A nanobody against a YlbF family regulator

One tyrosine on a helix of the target, a YlbF family regulator from Eubacteriales, meets all three binding loops of the starting nanobody.

Target sequence: MNEQIKSLTEQLKAVLAESTEVKEYLAARDAYMTDSELITLVNEYNVQSQVYDTESAKPEPDQLLLTSIRARVEEVYNKITENAHAKAFAEKESAVAAIYNEIYDTLQSIVVPEHHHDHDHSCGGDCCSCSGCH

Starting nanobody: QVQLQESGGGLVQAGGSLRLSCAASGSISNFALMGWYRQAPGKQREFVAISFGLRENYAGSVKGRFTISRDNAKNTVYLQMNSLEPEDTAVYYCNVRRRGEDYWGQGTQVTVSA

Predicted structure:
């Protein structure tokens, strides 16, 4: 990689690391990863999903077992998605993803025609005519 | 309405490595289960690996050799397959699950020759 490009990439990384969005994302991720309720629930979701798939692949699956596992998996999923740390993590992840996509789109315009955004003209006032203008 | 496209399959000698990719056409969060399954000829589809909530789980037969990872910014899940054995020969399917939705890719062939 060109030394000038490498230097600019390191500067971009440094600016991003100090951004509110990245700092809040990293804090929310840490709170998510250390929440003891979420650790237990996510592990159960993964294990029960595997048990369901293993049973459902048998020649004569136990339908009562499958129904019971599916009900438990749905209950666990709901508890995970309603947890405050899980909600915050998902929200902050979306904020960082938006920054990443903006950077990616900027770089992509070097080699790909930029008019592919027919319904999203955020560079002009036209995008603001769609609901949720920003 | 999520569409899944697998890639990276092929022919490899025993002991070799392959990396499978599965690109999803919609936004995928850490709270969508993404997984890999495989089906060898004449056998039932079997679980290989899943990723959900920043945690992973593996089938015993692939643990230590295969690694699932995901890049949510690209809506992509990967399966790094190392130390491949002839018994790993199968069609590999990508799966995405979220509330009330279950999506499967068309599969990619992996063939491991002795």
């Amino acid at each position: 990689m060109n030394e000038q490009i490498k230097s600019l990439t390191e500067q971009l990384k440094a600016v991003l690391a100090e951004s509110t969005e990245v700092k809040e994302y990293l804090a929310a991720r840490d709170a998510y990863m250390t929440d003891s309720e979420l650790i237990t629930l996510v592990n159960e979701y993964n294990v029960q999903s595997q048990v369901y798939d293993t049973e459902s692949a048998k020649p004569e699956p136990d339908q009562l077992l499958l129904t019971s596992i599916r009900a438990r998996v749905e209950e666990v999923y709901n508890k995970i998605t309603e947890n405050a740390h899980a909600k915050a993590f998902a929200e902050k992840e979306s904020a960082v993803a938006a920054i990443y996509n903006e950077i990616y789109d900027t770089l992509q315009s070097i080699v790909v025609p930029e008019h592919h955004h027919d319904h999203d003209h955020s560079c002009g006032g036209d995008c603001c005519s769609c609901s949720g203008c920003h | 309405q999520v569409q899944l496209q697998e890639s990276g399959g092929g022919l490899v000698q025993a002991g070799g490595s392959l990396r499978l990719s599965c690109a999803a056409s919609g936004s995928i969060s850490n709270f969508a289960l993404m997984g890999w399954y495989r089906q060898a000829p004449g056998k039932q589809r079997e679980f290989v690996a899943i990723s959900f909530g920043l945690r992973e789980n593996y089938a015993g037969s692939v643990k230590g050799r295969f690694t699932i990872s995901r890049d949510n910014a690209k809506n992509t899940v990967y399966l790094q397959m190392n130390s491949l054995e002839p018994e790993d020969t199968a069609v590999y399917y990508c799966n995405v699950r979220r509330r009330g939705e279950d999506y499967w890719g068309q599969g990619t062939q992996v063939t491991v020759s002795a």

That tyrosine is Tyr77. Numbering runs sequentially along each chain, without an antibody scheme. Edited residues always belong to the nanobody, and the partners they contact belong to the target. Every structure and binding effect here is computed, and none is measured. Each design is compared with the working design, the best so far, which begins as the starting nanobody.

Q: What do Phe31 to Leu, Phe52 to Leu and Arg97 to Gln do together?

A: The predicted effect is strongly negative, and no reliable pose emerges. Phe31 in CDR1 normally lies against the target's Tyr32, Ile80, Ala86 and Phe89. Phe52 in CDR2 meets Val42, Tyr45, Asn46, Tyr77 and Ile80, while Arg97 in CDR3 forms a salt bridge with Asp53. Smaller side chains and the lost charge could each contribute.

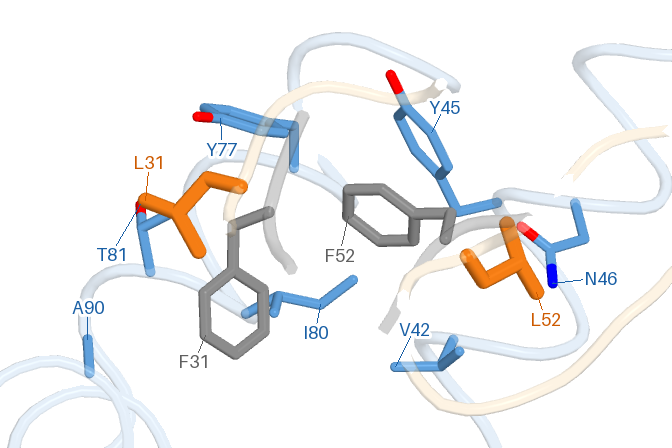
Phe31 to Leu and Phe52 to Leu, overlaid on the earlier pose near Tyr45, Tyr77 and Ile80, with old side chains gray, new ones orange and target residues blue. The close-ups each come from a single predicted structure, whose polar contacts are dashed; only those that persist from model to model count as bonds in the text.

Q: How about Phe52 to Leu, Arg55 to Ile and Asn57 to Leu?

A: These CDR2 edits are expected to reduce affinity sharply, leaving the pose uncertain. Besides the ring at 52, they remove the long arginine lying along Met33 and Val42, and Asn57's hydrogen bond to Gln50.

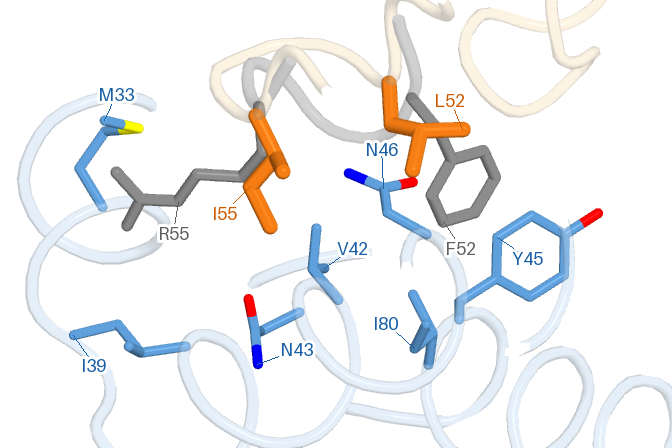
Phe52 to Leu and Arg55 to Ile, overlaid on the earlier pose near Met33, Val42 and Tyr45.

Q: What follows from Phe31 to Val with Arg97 to Gly?

A: A large negative effect is predicted, without a trustworthy pose. Valine probably cannot span the hydrophobic patch from Tyr32 to Phe89, and glycine offers Asp53 no charge.

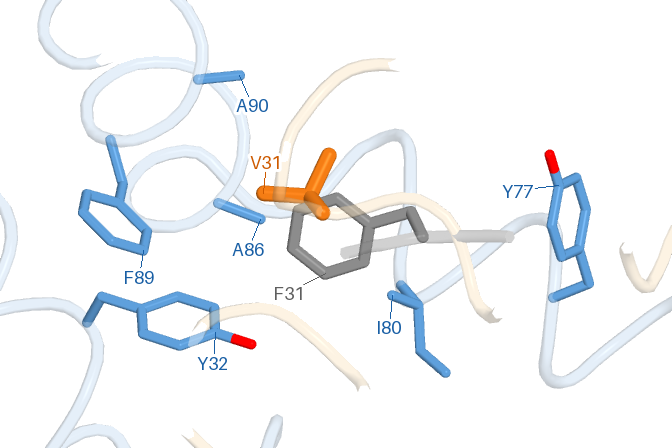
Phe31 to Val near Tyr32, Ile80 and Phe89.

Q: Suppose we try Leu33 to Phe and Phe52 to Val?

A: Affinity is expected to fall steeply, and the placement is unresolved. Both original residues touch Tyr45, so a ring added in CDR1 apparently cannot make up for one removed from CDR2.

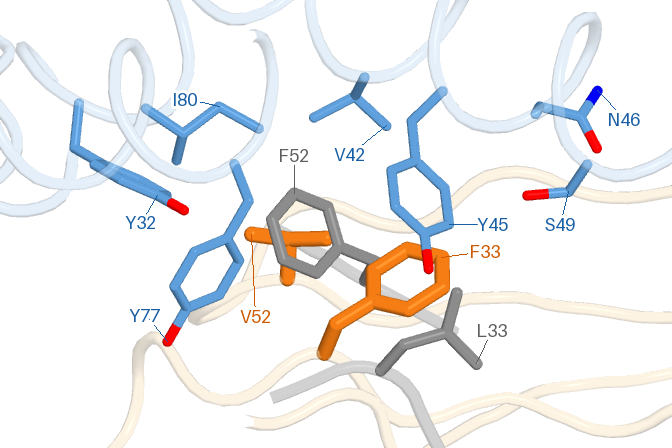
Leu33 to Phe and Phe52 to Val near Tyr45 and Tyr77.

Q: And Phe52 to Val with Arg99 to Gly?

A: The predicted effect is again very negative, with no settled pose. Arg99 in CDR3 ordinarily rests against Tyr77 and hydrogen bonds to Asn78, so both edits take material away from around the same tyrosine.

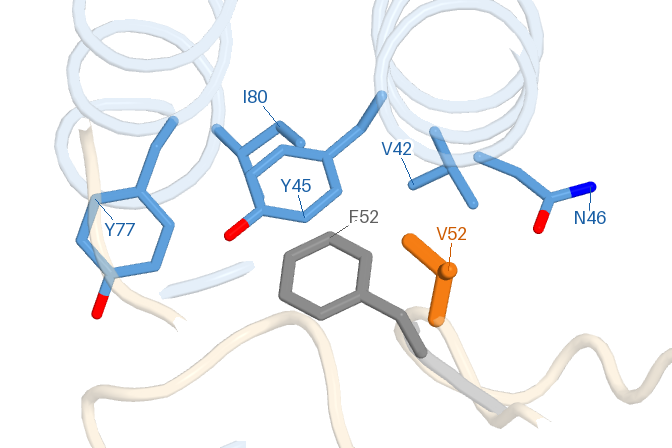
Phe52 to Val near Val42, Tyr45 and Tyr77.

Q: What happens with Gly53 to Thr and Leu54 to Ile?

A: The pair is expected to reduce affinity greatly and yields no dependable complex. Gly53's backbone hydrogen bonds to Tyr32, and Leu54 touches Tyr32, Met33 and Phe89. Both replacements branch close to the backbone, which may crowd this CDR2 turn.

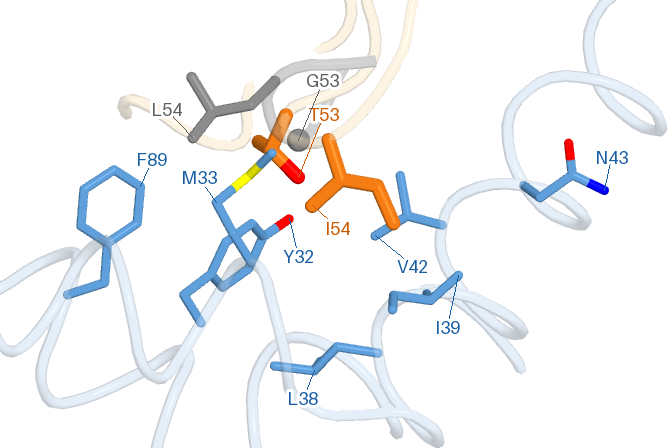
Gly53 to Thr and Leu54 to Ile, overlaid on the earlier pose near Tyr32 and Met33.

Q: How do Ala59 to Gly and Arg99 to Tyr fare?

A: Their predicted effect is negative. Position 59 makes no lasting contact either way. Tyr99 touches and hydrogen bonds to Glu74, giving up the arginine's contacts with Tyr77 and Asn78. That looks like a poor exchange, although the glycine may also matter.

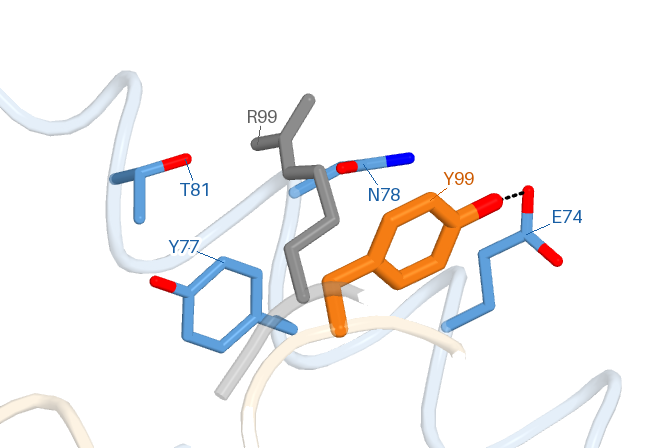
Arg99 to Tyr near Glu74, Tyr77 and Asn78.

Q: What about Asn30 to Tyr, Phe52 to Lys and Gly53 to Leu?

A: We expect them to reduce affinity severely, and no pose is convincing. Asn30 in CDR1 normally hydrogen bonds to Glu93. The edits enlarge it, put a charge in Phe52's largely hydrophobic seat and add bulk where Gly53 approaches Tyr32. Any of these could be costly.

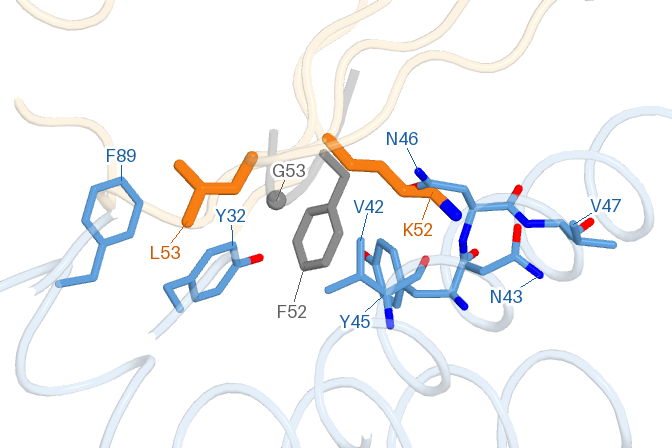
Phe52 to Lys and Gly53 to Leu, overlaid on the earlier pose near Tyr32, Val42 and Tyr45.

Q: Where do Asn30 to Gly and Arg55 to Ile lead?

A: They have a strongly negative predicted effect and leave the binding position in doubt. Glycine has no side chain to offer Glu93, and isoleucine may lack the arginine's reach across Met33 and Val42.

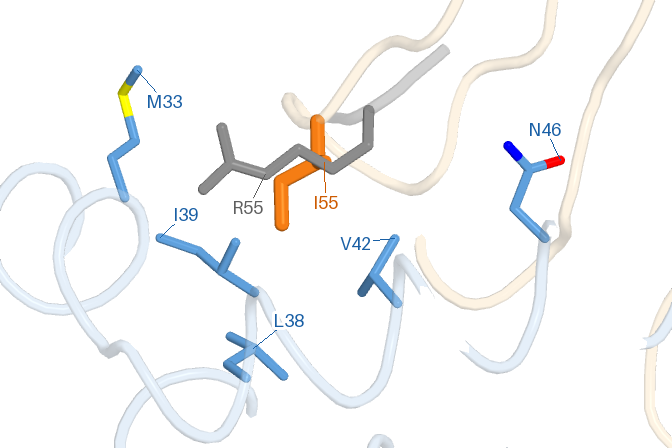
Arg55 to Ile near Met33 and Val42.

Q: What comes of Asn30 to Ser, Leu54 to Ala and Asn57 to Gln?

A: This combination is expected to enhance affinity, and it becomes the working design. Ser30 hydrogen bonds to Glu93 through both side chain and backbone, and adds contact with Phe89. Ala54 keeps Phe89 but eases away from Tyr32 and Met33. Gln57 trades the bond to Gln50 for one to Asn43 and rests against Asn46.

Smaller residues may let the loops settle closer, though no edit can be credited alone. The gain comes even as Arg99 loses its bond to Asn78 and the nanobody's Asp102 approaches the like charge of the target's Asp53.

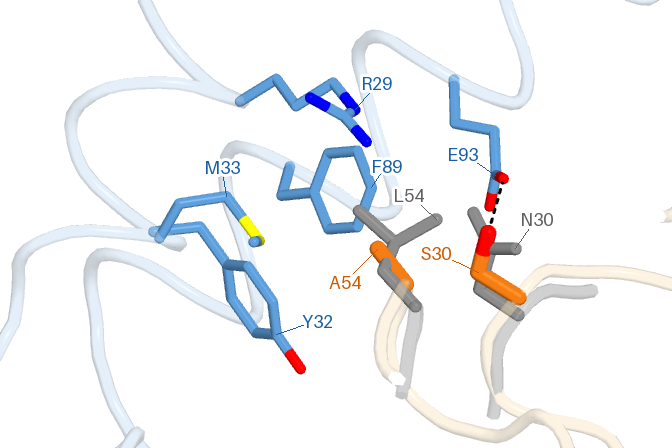
Asn30 to Ser and Leu54 to Ala near Tyr32, Phe89 and Glu93.

Q: From there, what do Gln57 to Leu and Gly100 to Pro do?

A: The predicted effect is strongly positive, so both edits join the working design. Leu57 gives up the bond to Asn43, keeps Asn46 and gains Val47, a suitable nonpolar partner. Position 100 in CDR3 merely grazes the target, at Glu74 before and Arg70 after, so proline may act by stiffening the loop. Arg99 also regains its bond to Asn78. Leu57 appeared earlier in an unfavorable design, where the accompanying edits may have masked its value.

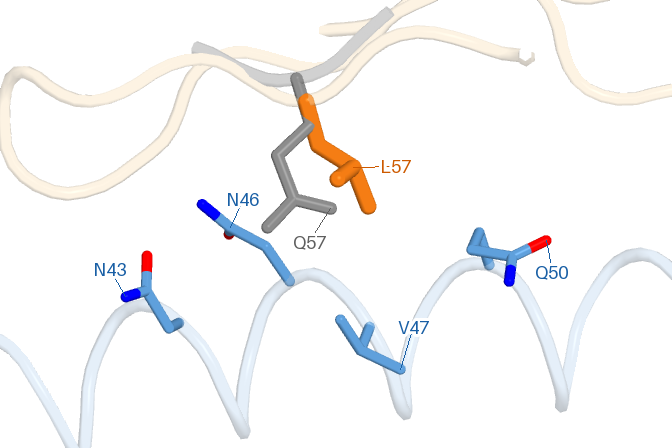
Gln57 to Leu near Asn43, Asn46 and Val47.

Q: Now what of Leu33 to Phe, Phe52 to Val and Leu57 to Gln?

A: A steep drop in affinity is expected, with no credible pose. The first two edits again disturb the fit around Tyr45, and the third withdraws leucine from Val47.

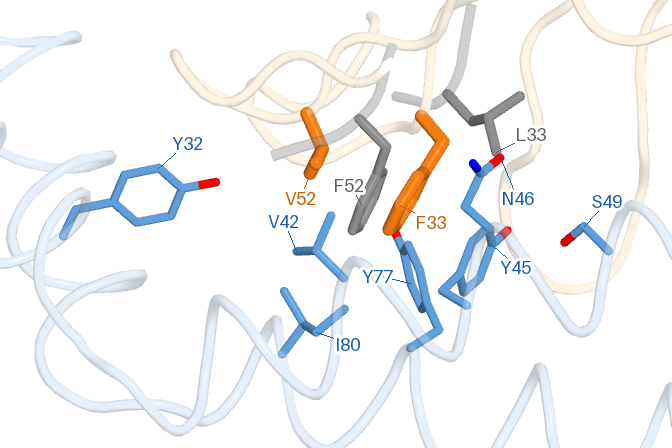
Leu33 to Phe and Phe52 to Val near Val42, Tyr45 and Tyr77.

Q: What if Leu33 to Phe comes with Arg98 to Thr?

A: The predicted effect is heavily negative, and the pose is undetermined. Phe52 is intact and Arg98 has no regular target partner, which suggests that a ring at 33 crowds Tyr45. An effect of threonine on CDR3's shape remains possible.

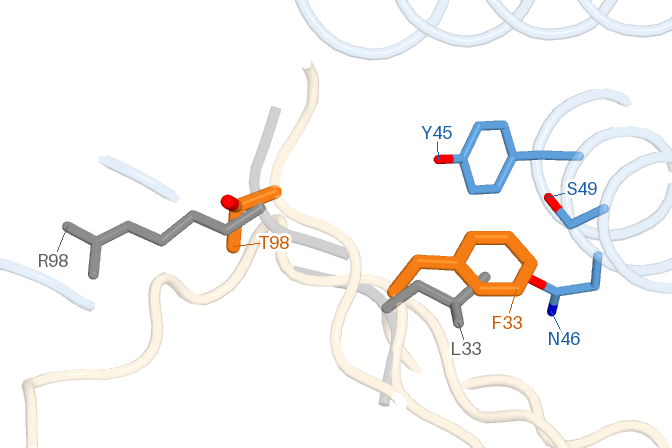
Leu33 to Phe and Arg98 to Thr, overlaid on the earlier pose near Tyr45 and Ser49.

Q: How does the nanobody take Ser29 to Leu, Ala54 to Arg and Arg55 to Tyr?

A: These are expected to reduce affinity markedly, leaving no clear placement. Ser29 only brushes Glu93. Ala54 sits just beside the target's Arg29, which could repel a new arginine. Tyrosine at 55 may also forfeit the hydrogen bond that Arg55 makes to Met33's backbone in the working design.

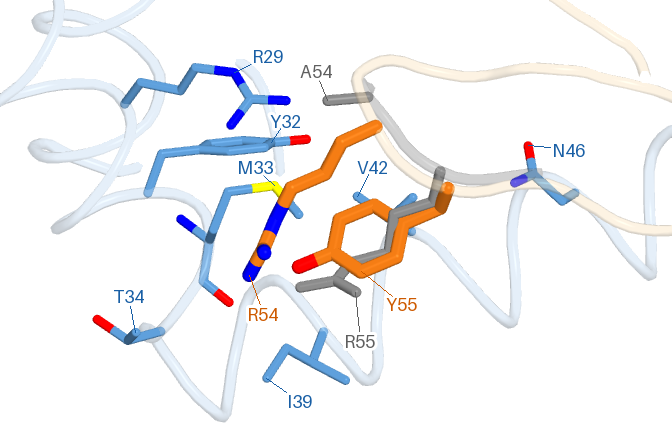
Ala54 to Arg and Arg55 to Tyr, overlaid on the earlier pose near Arg29 and Met33.

Q: And Ser29 to Ile, Gly53 to Tyr and Arg55 to Lys?

A: Their predicted effect is very negative, with the pose unsettled. Lysine preserves the charge at 55, though perhaps not the bond to Met33. Tyrosine may not fit where Gly53 meets Tyr32, and Ser29's faint contact explains little.

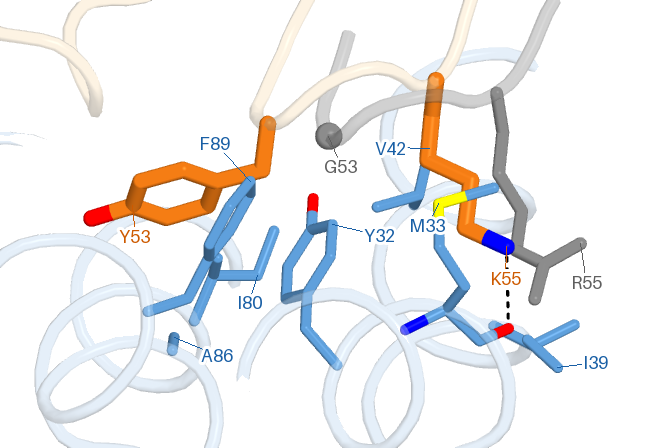
Gly53 to Tyr and Arg55 to Lys near Tyr32, Met33 and Val42.

Q: What results from Phe31 to Leu, Arg97 to Glu and Arg99 to Tyr?

A: The prediction is a large negative effect, and the nanobody adopts a different pose. Leu31 keeps Tyr32, Ala86 and Phe89 but loses Ile80 and Ala90. Position 97 leaves Ser49 and Asp53, landing against Tyr77 and near the like charge of Glu74. Tyr99 moves to Thr81 and Lys87, abandoning Tyr77, Asn78 and the working design's salt bridge to Glu74. The arginines plausibly help orient CDR3 on these acidic residues.

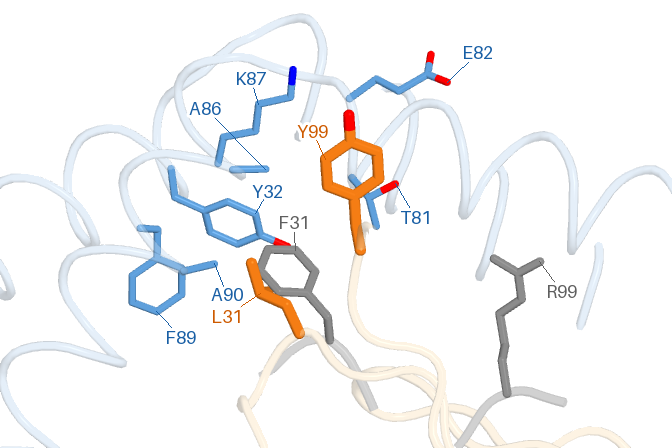
Phe31 to Leu and Arg99 to Tyr near Tyr32, Thr81, Lys87 and Phe89.

Q: What do we get from Ser30 to Asp, Phe52 to Asn and Pro100 to Leu?

A: The set is expected to reduce affinity substantially, and no firm pose appears. Aspartate would bring a negative charge to Glu93, Ser30's bonding partner. Asparagine is probably too small and polar to replace Phe52, and leucine removes proline's constraint on the loop.

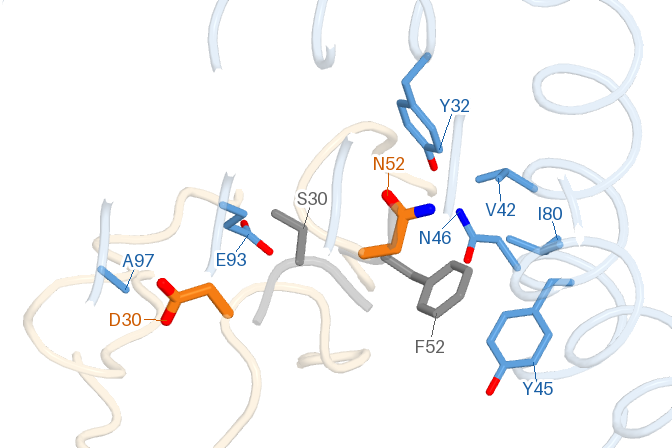
Ser30 to Asp and Phe52 to Asn, overlaid on the earlier pose near Tyr45 and Glu93.

The best design overall carries Asn30 to Ser, Leu54 to Ala, Asn57 to Leu and Gly100 to Pro. It is expected to enhance affinity greatly over the start, and its modelled interface is well defined.

Final sequence: QVQLQESGGGLVQAGGSLRLSCAASGSISSFALMGWYRQAPGKQREFVAISFGARELYAGSVKGRFTISRDNAKNTVYLQMNSLEPEDTAVYYCNVRRRPEDYWGQGTQVTVSA

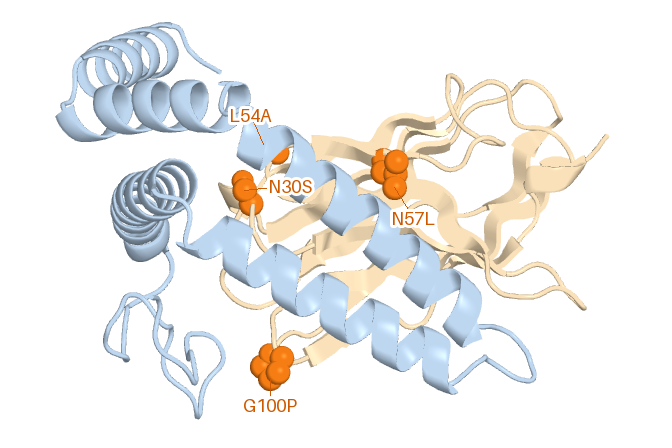
The final complex, with the target pale blue, the nanobody pale orange and the side chains that differ from the start as orange spheres.

What does this target want? The predictions favor aromatic rings at nanobody positions 31 and 52, filling the hydrophobic surfaces on either side of the target's Ile80. They favor arginines at 97 and 99 for Asp53 and Glu74, and at 55 for Met33 and Val42. Small residues suit the region by Tyr32, Phe89 and Glu93: serine at 30, glycine at 53 and alanine at 54. Leucine suits 33 against Tyr45 and 57 against Val47, with proline at 100. The unedited framework adds Tyr37 against Asp53, Phe47 against Gln50 and Asn72 against Glu93.

The predictions argue against shrinking either phenylalanine, adding bulk at 33 or 53, replacing those arginines, or bringing acids to the target's acidic residues. Because every design combines edits, each preference for a single position remains an inference.